# Mutating a minibinder against a Marispirochaeta phosphatase

The target was a protein-tyrosine-phosphatase from Marispirochaeta.

Target sequence: MSNRSFNVMFVCMGNVCRSPAAHAVLVHKLRERGLDQRVRVASSGTIAYHVGEPADSRMRQELASHGIKSISRAEQFIPEDFSRYDIILAMDRTNYESLKEMAVNGNSRYLSRIRLFREFDPEGPGDVPDPYYGGRSGFSEVFRMVDRTTDSLLDHIISGALVQ

Starting binder: QKPTKEDKKVFKKLFEALEKFLKENPNATPEDLREVYKKFIEEQGADKLSKSVLRRLKINLKVMIRRLKNKKPF

Predicted starting complex, target first:
Amino acid sequence: MSNRSFNVMFVCMGNVCRSPAAHAVLVHKLRERGLDQRVRVASSGTIAYHVGEPADSRMRQELASHGIKSISRAEQFIPEDFSRYDIILAMDRTNYESLKEMAVNGNSRYLSRIRLFREFDPEGPGDVPDPYYGGRSGFSEVFRMVDRTTDSLLDHIISGALVQ
Amino acid sequence: QKPTKEDKKVFKKLFEALEKFLKENPNATPEDLREVYKKFIEEQGADKLSKSVLRRLKINLKVMIRRLKNKKPF
């Protein structure tokens, strides 16, 4: 039995809206269950445009309205990350394909770690839409998807079902 | 290996150049984006960019090409 944590990485394009939301929500739920020392959570983006920036203020406001604090600054996903995380969850199909393309160049043994986030959504698979260029309703929609999907994800982590 | 403030400026300049090109050229191809990237790197002076910065810029280009192939707006 390994004593190390189970490491989760959420990935979207810019790491300022969707993956920061998933990051913050999962950490919040882990703390509520006293599991925040057993499960480590990170998030990153496929591009470097926003590196160092906090989450988008609209996403931070949406999280705050649910009592959840934003906890991340934007990072770029890099090839070294494939070995560091047990599961790498792409917020949409385009994020997923970008990660797979990156992995085939020397990290193909980690391909099975790359999955679509909404595989765990009880309302069926799909993309988490990018709210960046839209109105406030897009941010609330992202939160609802993230909230229900992270409930299911956490259940899989606790049961040990993600150890493969 | 965190990017410096100067590195972040280079990342932003490339993204903005690719985005501007796509707005001006709605029928752009992946090859067109590669050419914009090539000219950008030449203008920066490739020998003045670290290997780490070049790798991140190539990742950014590949992401933009994937988005173009998936017909995502910019």

All structures and binding effects described here were computed, and only experiments could confirm them.

## K62F

In the K62F variant, the predicted interaction with the target was greatly weakened. Binder Lys62, on helix 3, had no stable contact, whereas phenylalanine packed against target Glu101. A rigid aromatic ring may have fitted poorly beside that acidic side chain.

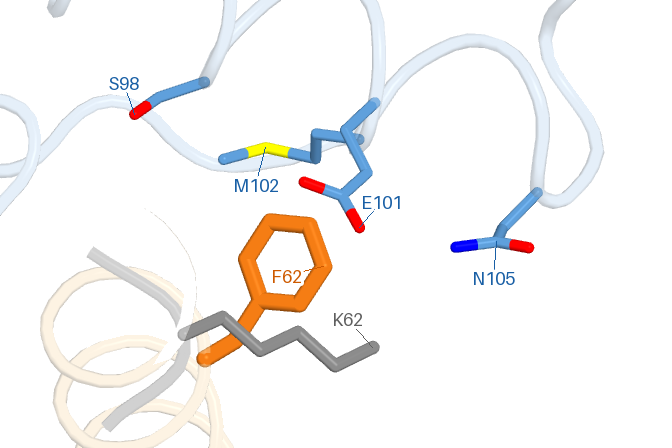
K62F near target Ser98, Glu101 and Met102, with the old side chain in gray, the new one in orange and target residues in blue. Each close-up shows one of several predicted models, with close polar atoms joined by dashes; only those that persist from model to model count as bonds in the text.

## F11K

Where F11K was made, the binder's predicted affinity fell steeply. Phe11, on helix 1, had rested against target Ala48, and with lysine the binder could not be placed reliably. This small nonpolar patch probably needed a hydrophobic partner.

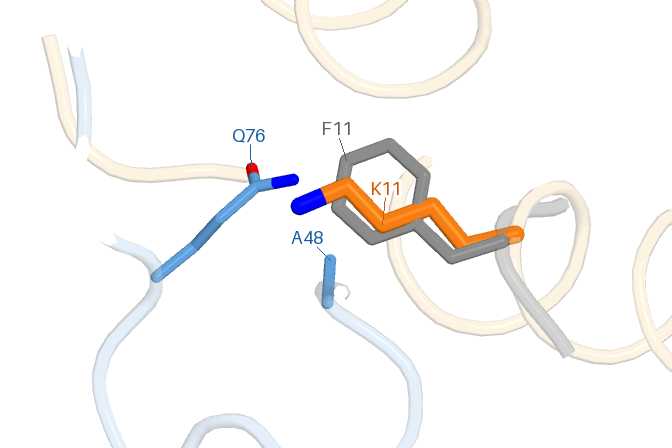
F11K, overlaid on the earlier design's pose, near target Ala48 and Gln76.

## F15H

When F15H was tested, it came out ahead of the running best in predicted binding. Phe15, on helix 1, had packed against target Ile47 and Tyr49, while histidine kept only Tyr49. Elsewhere, binder Met64, Arg66 and Phe74 gained packing on target Ile47, Ser98 and Tyr133, respectively, although binder Asn60 lost a hydrogen bond to target Gln76. The smaller ring may have let the binder settle more closely. F15H was carried forward.

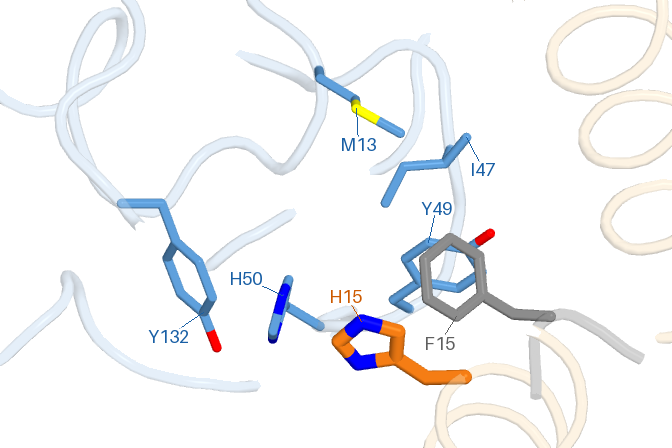
F15H near target Ile47, Tyr49 and His50.

## N70K

In the N70K variant, the modelled interaction was weakened. Neither asparagine nor lysine held a steady contact from this helix 3 position. Binder Met64 and Arg66 lost their packing on target Ile47 and Ser98, an indirect effect that the local contacts did not explain.

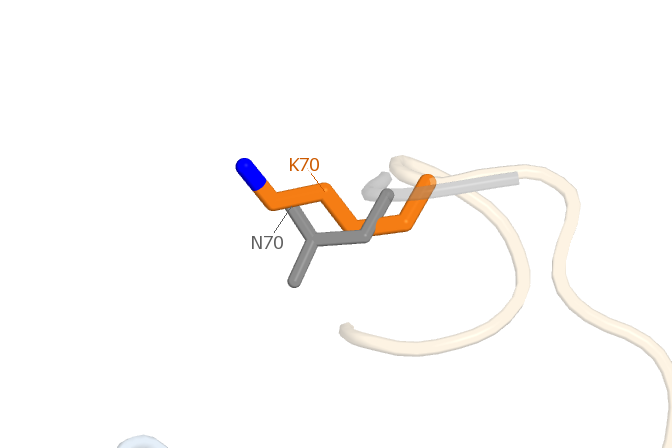
N70K, with no target residue close enough to be drawn.

## M64L

With M64L, computed affinity dropped sharply. Met64, on helix 3, had packed against target Ile47, but leucine only grazed Met13, Ile47 and Tyr49. Binder Arg66 and Phe74 also lost their packing on target Ser98 and Tyr133. Both side chains are hydrophobic, so methionine's reach and flexibility probably made the difference.

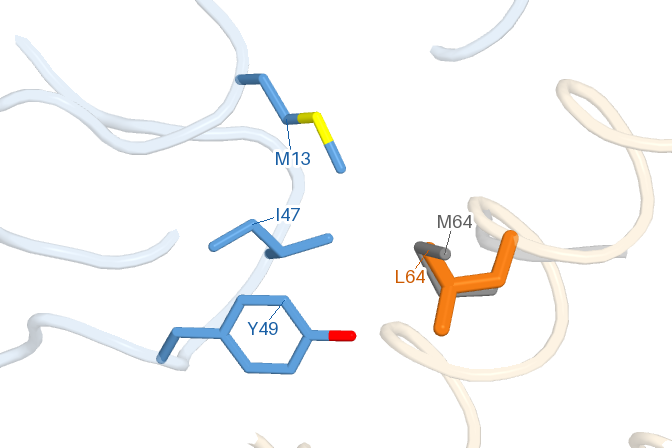
M64L near target Met13, Ile47 and Tyr49.

## R55N

R55N finished behind the running best in predicted binding. Arg55, on helix 3, had formed a salt bridge with target Glu80, and the short, neutral asparagine found no lasting partner. Binder Ile59 gained packing on target Ile78, but binder Met64 and Arg66 slipped off target Ile47 and Ser98. Losing the charge pair was the likely cost.

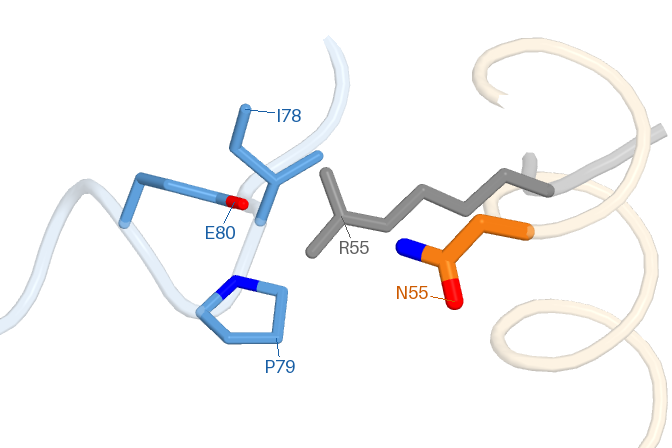
R55N near target Ile78, Pro79 and Glu80.

## E19N, R56V and N60V

In the variant combining E19N, R56V and N60V, the predicted interaction was severely weakened. Glu19, on helix 1, had hydrogen-bonded to target Tyr133. On helix 3, Arg56 had packed against and hydrogen-bonded to target Gln76, while Asn60 had packed on target Ile47 and bonded to the backbone of Ala48.

The variant had no dependable pose. Valine side chains cannot form hydrogen bonds, which may have mattered, but no single mutation could be blamed.

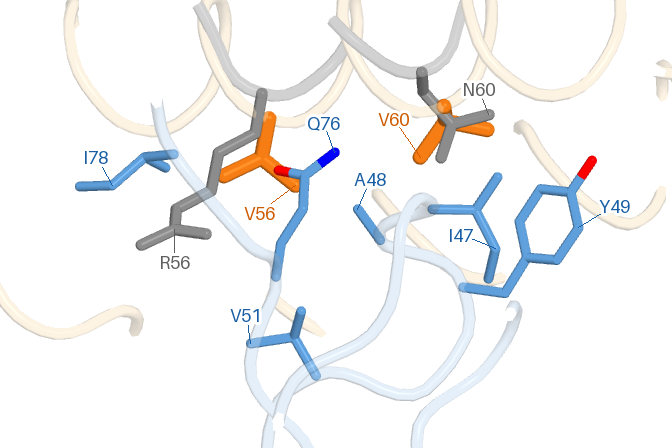
R56V and N60V, overlaid on the earlier design's pose, near target Ile47, Ala48 and Gln76.

## I59M

Where I59M was made, predicted affinity was essentially preserved. Ile59, on helix 3, had packed against target Gln76, and methionine also reached Pro79 and Met102. On helix 1, Lys12 gained contacts with target Tyr49 and Glu53, while Phe11 lost packing on target Tyr49 and Val51. These changes may have offset each other, and Ile59 was retained.

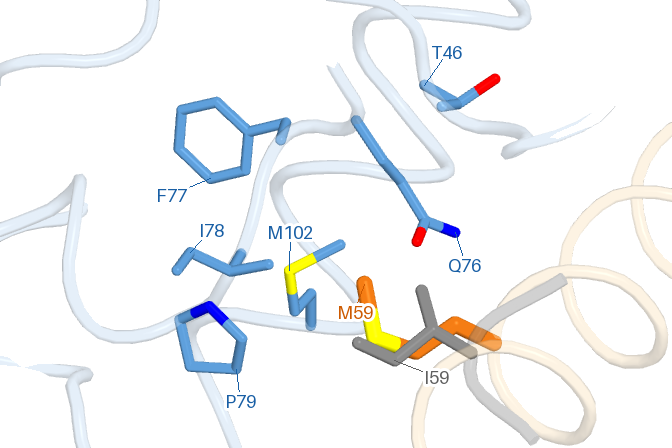
I59M near target Gln76, Pro79 and Met102.

## P3N, K8Y and L18W

Tested together, P3N, K8Y and L18W were predicted to trail the running best. Pro3, in the binder's opening loop, had packed on target Val51, and Leu18, on helix 1, on target Tyr49. Neither replacement kept a stable contact. Also on helix 1, Lys8 had touched target Gly52 and lain near the like-charged Arg73; tyrosine packed against both Val51 and Gly52.

Binder Lys12 and Asn60 gained contacts, but Phe11 and Leu14 lost packing on target Tyr49. Thinner hydrophobic coverage may have hurt, though the three effects could not be separated.

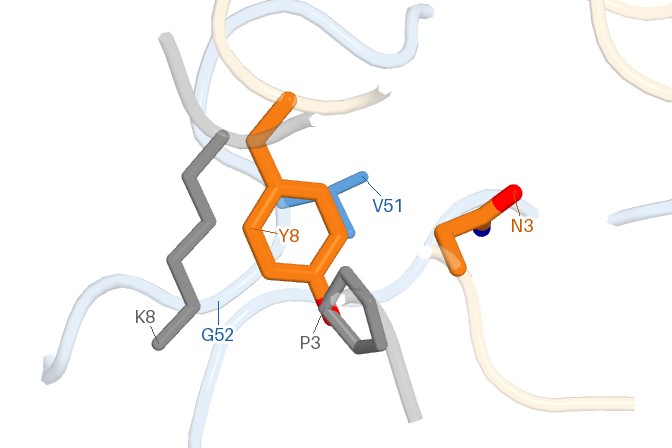
K8Y and P3N near target Val51 and Gly52.

## K8R, R67Y and N70K

In the variant carrying K8R, R67Y and N70K, the predicted interaction was strengthened. Arg8 added target Val51 to the Gly52 contact that lysine had made. On helix 3, Tyr67 packed against target Met13 and Thr94, as arginine had. Lys70 packed on target Thr94 and formed a salt bridge with Glu97, where asparagine had held no steady contact. Binder Lys12 also engaged target Tyr49 and Glu53, while Phe11 and Leu14 lost some packing.

N70K alone had been unfavorable, so its effect appeared to depend on its surroundings. Removing the nearby positive charge of Arg67 may have helped lysine settle, but no mutation could be credited individually. All three were carried forward alongside F15H.

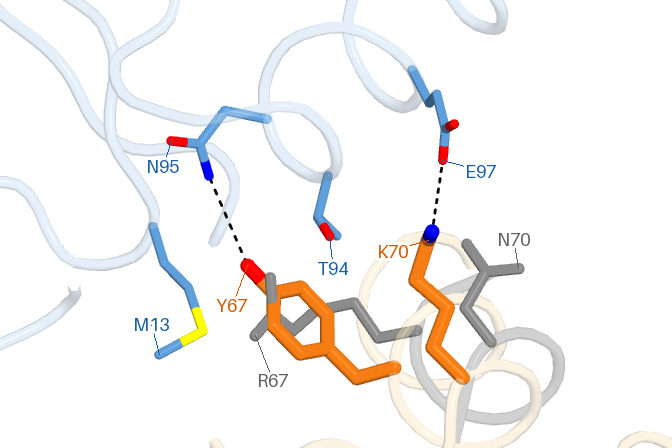
R67Y and N70K near target Met13, Thr94 and Glu97.

## N60T

With N60T, modelled affinity held about steady. Threonine kept Asn60's packing on target Ile47 and exchanged its hydrogen bond to the Ala48 backbone for one to Gln76. Binder Arg8 lost contact with target Gly52. Either small polar residue seemed adequate, and Asn60 stayed.

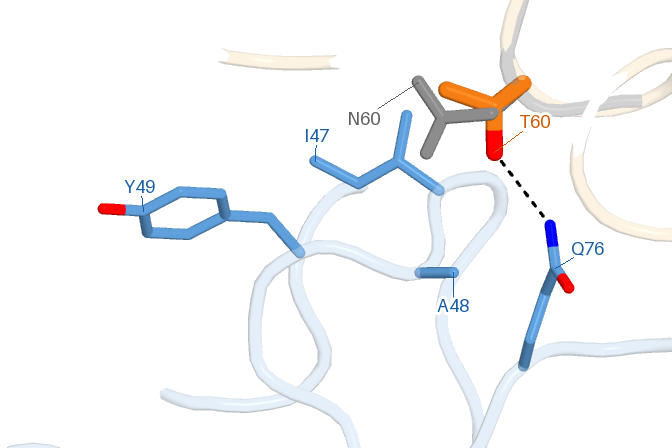
N60T near target Ile47, Ala48 and Gln76.

## Y67D

Y67D came out far behind the running best in computed binding. Tyr67 had packed against target Met13 and Thr94, which aspartate scarcely reached. Binder Arg66 and Lys70 also lost their packing on Thr94, although Phe11 regained target Val51. Arginine and tyrosine had both covered this patch, suggesting that a short, acidic side chain was a poor match.

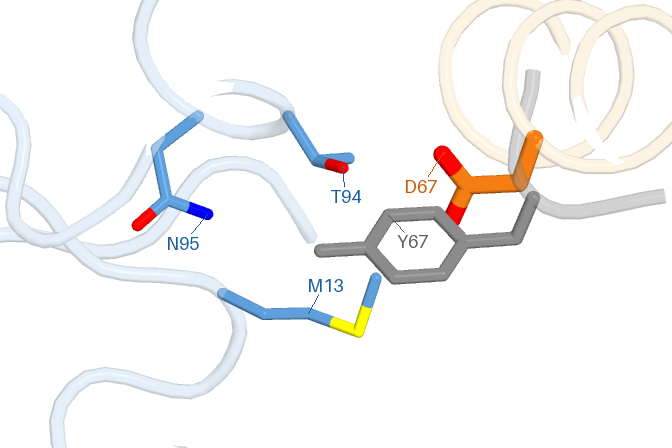
Y67D near target Met13, Thr94 and Asn95.

## K71G

In the K71G variant, the predicted interaction was largely preserved. Neither lysine nor glycine made a persistent contact from the loop after helix 3, so the side chain probably contributed little. Lys71 was kept.

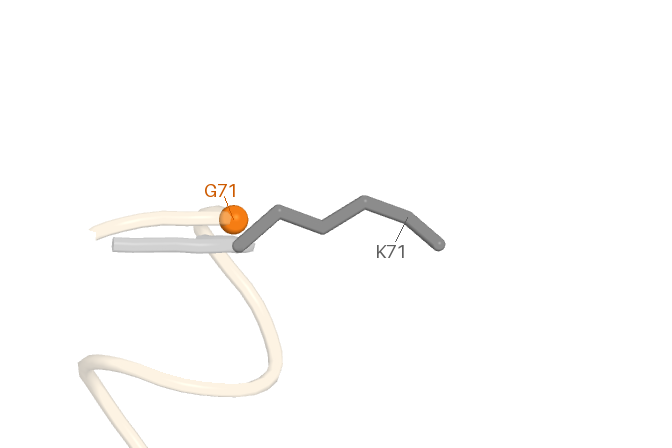
K71G, with no target residue near enough to be shown.

## K62M

Where K62M was made, expected affinity hardly moved. Methionine packed against target Glu101 and Met102, where lysine had no steady partner. A flexible chain may have fitted more easily than phenylalanine's ring, although that was tested in an earlier design. The mutation was not adopted.

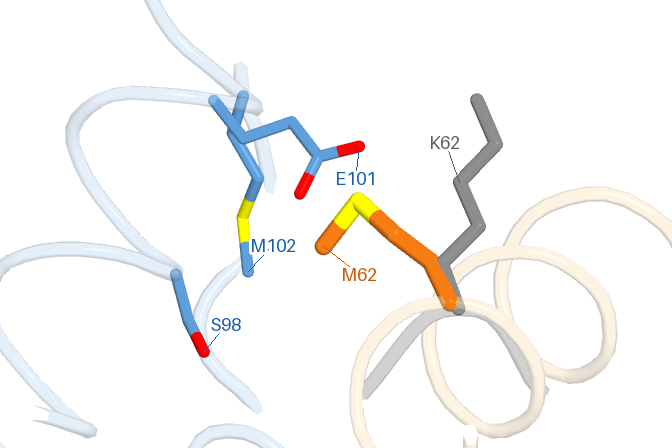
K62M near target Ser98, Glu101 and Met102.

## R8Q

R8Q was predicted to finish about level with the running best. Glutamine kept Arg8's packing on target Val51 but lost Gly52. Target Tyr49 changed partners, gaining binder Leu14, Leu18 and Met64 while losing contacts with Lys12 and Glu16. A positive charge therefore seemed unnecessary at position 8, though Arg8 remained.

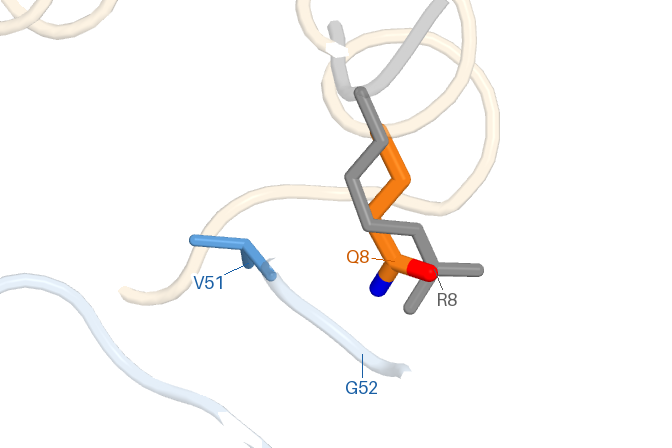
R8Q near target Val51 and Gly52.

## H15N, E19L and K72R

In the variant with H15N, E19L and K72R, the modelled interaction was roughly preserved. His15 had by now come to pack on both target Ile47 and Tyr49, and asparagine kept only Tyr49. Glu19 had just brushed target Tyr133, whereas leucine packed on Tyr49. In the binder's final loop, arginine kept Lys72's hydrogen bond to target Thr94.

Binder Lys12 and Glu16 lost hydrogen bonds to Tyr49, while Phe11 gained packing on target Val51. Gains and losses may have cancelled, and the set was not carried forward.

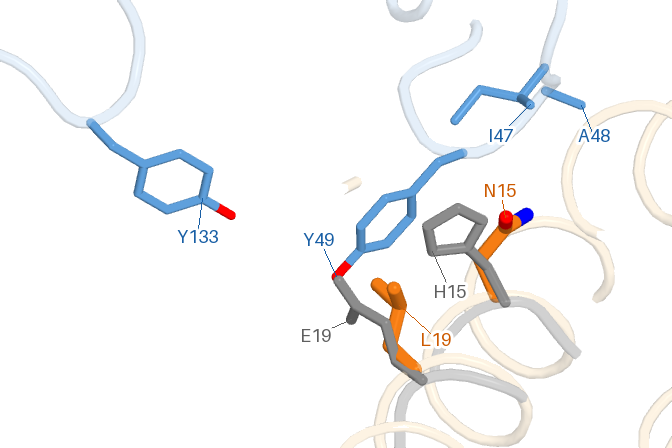
H15N and E19L near target Ile47, Tyr49 and Tyr133.

## The final design and the target's preferences

The best design carried K8R, F15H, R67Y and N70K. It was predicted to bind far better than the starting binder, with a confidently modelled interface.

Final binder: QKPTKEDRKVFKKLHEALEKFLKENPNATPEDLREVYKKFIEEQGADKLSKSVLRRLKINLKVMIRYLKKKKPF

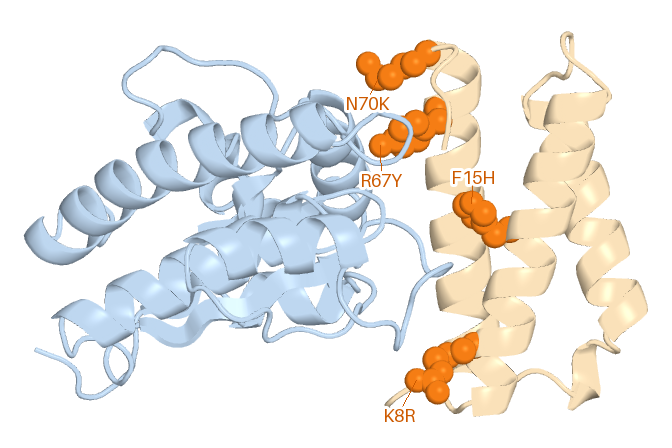
The final complex, with the target in pale blue, the binder in pale orange and side chains that differ from the start as orange spheres.

Along helix 1, the predictions favored hydrophobic Phe11 against target Ala48, and histidine over phenylalanine at position 15 beside target Ile47 and Tyr49. Binder Lys12 and Glu16 supplied hydrogen bonds to Tyr49, and Lys12 paired with target Glu53. Position 8 accepted arginine or glutamine against target Val51.

Along helix 3, they favored long, basic side chains facing the target's acids: Arg55 at Glu80, Arg66 at Glu97 and Glu101, and, in the company of Arg8 and Tyr67, Lys70 at Glu97. Binder Arg56 held target Gln76, while Val63 and a small polar residue at position 60 covered target Ile47. Position 64 preferred methionine, and position 67 suited a large side chain over target Met13 and Thr94.

The predictions argued against lysine at binder position 11, asparagine at 55, phenylalanine at 62, leucine at 64 and aspartate at 67, and against the combinations E19N/R56V/N60V and P3N/K8Y/L18W. Extra packing from methionine at 59 or 62 brought no clear predicted gain.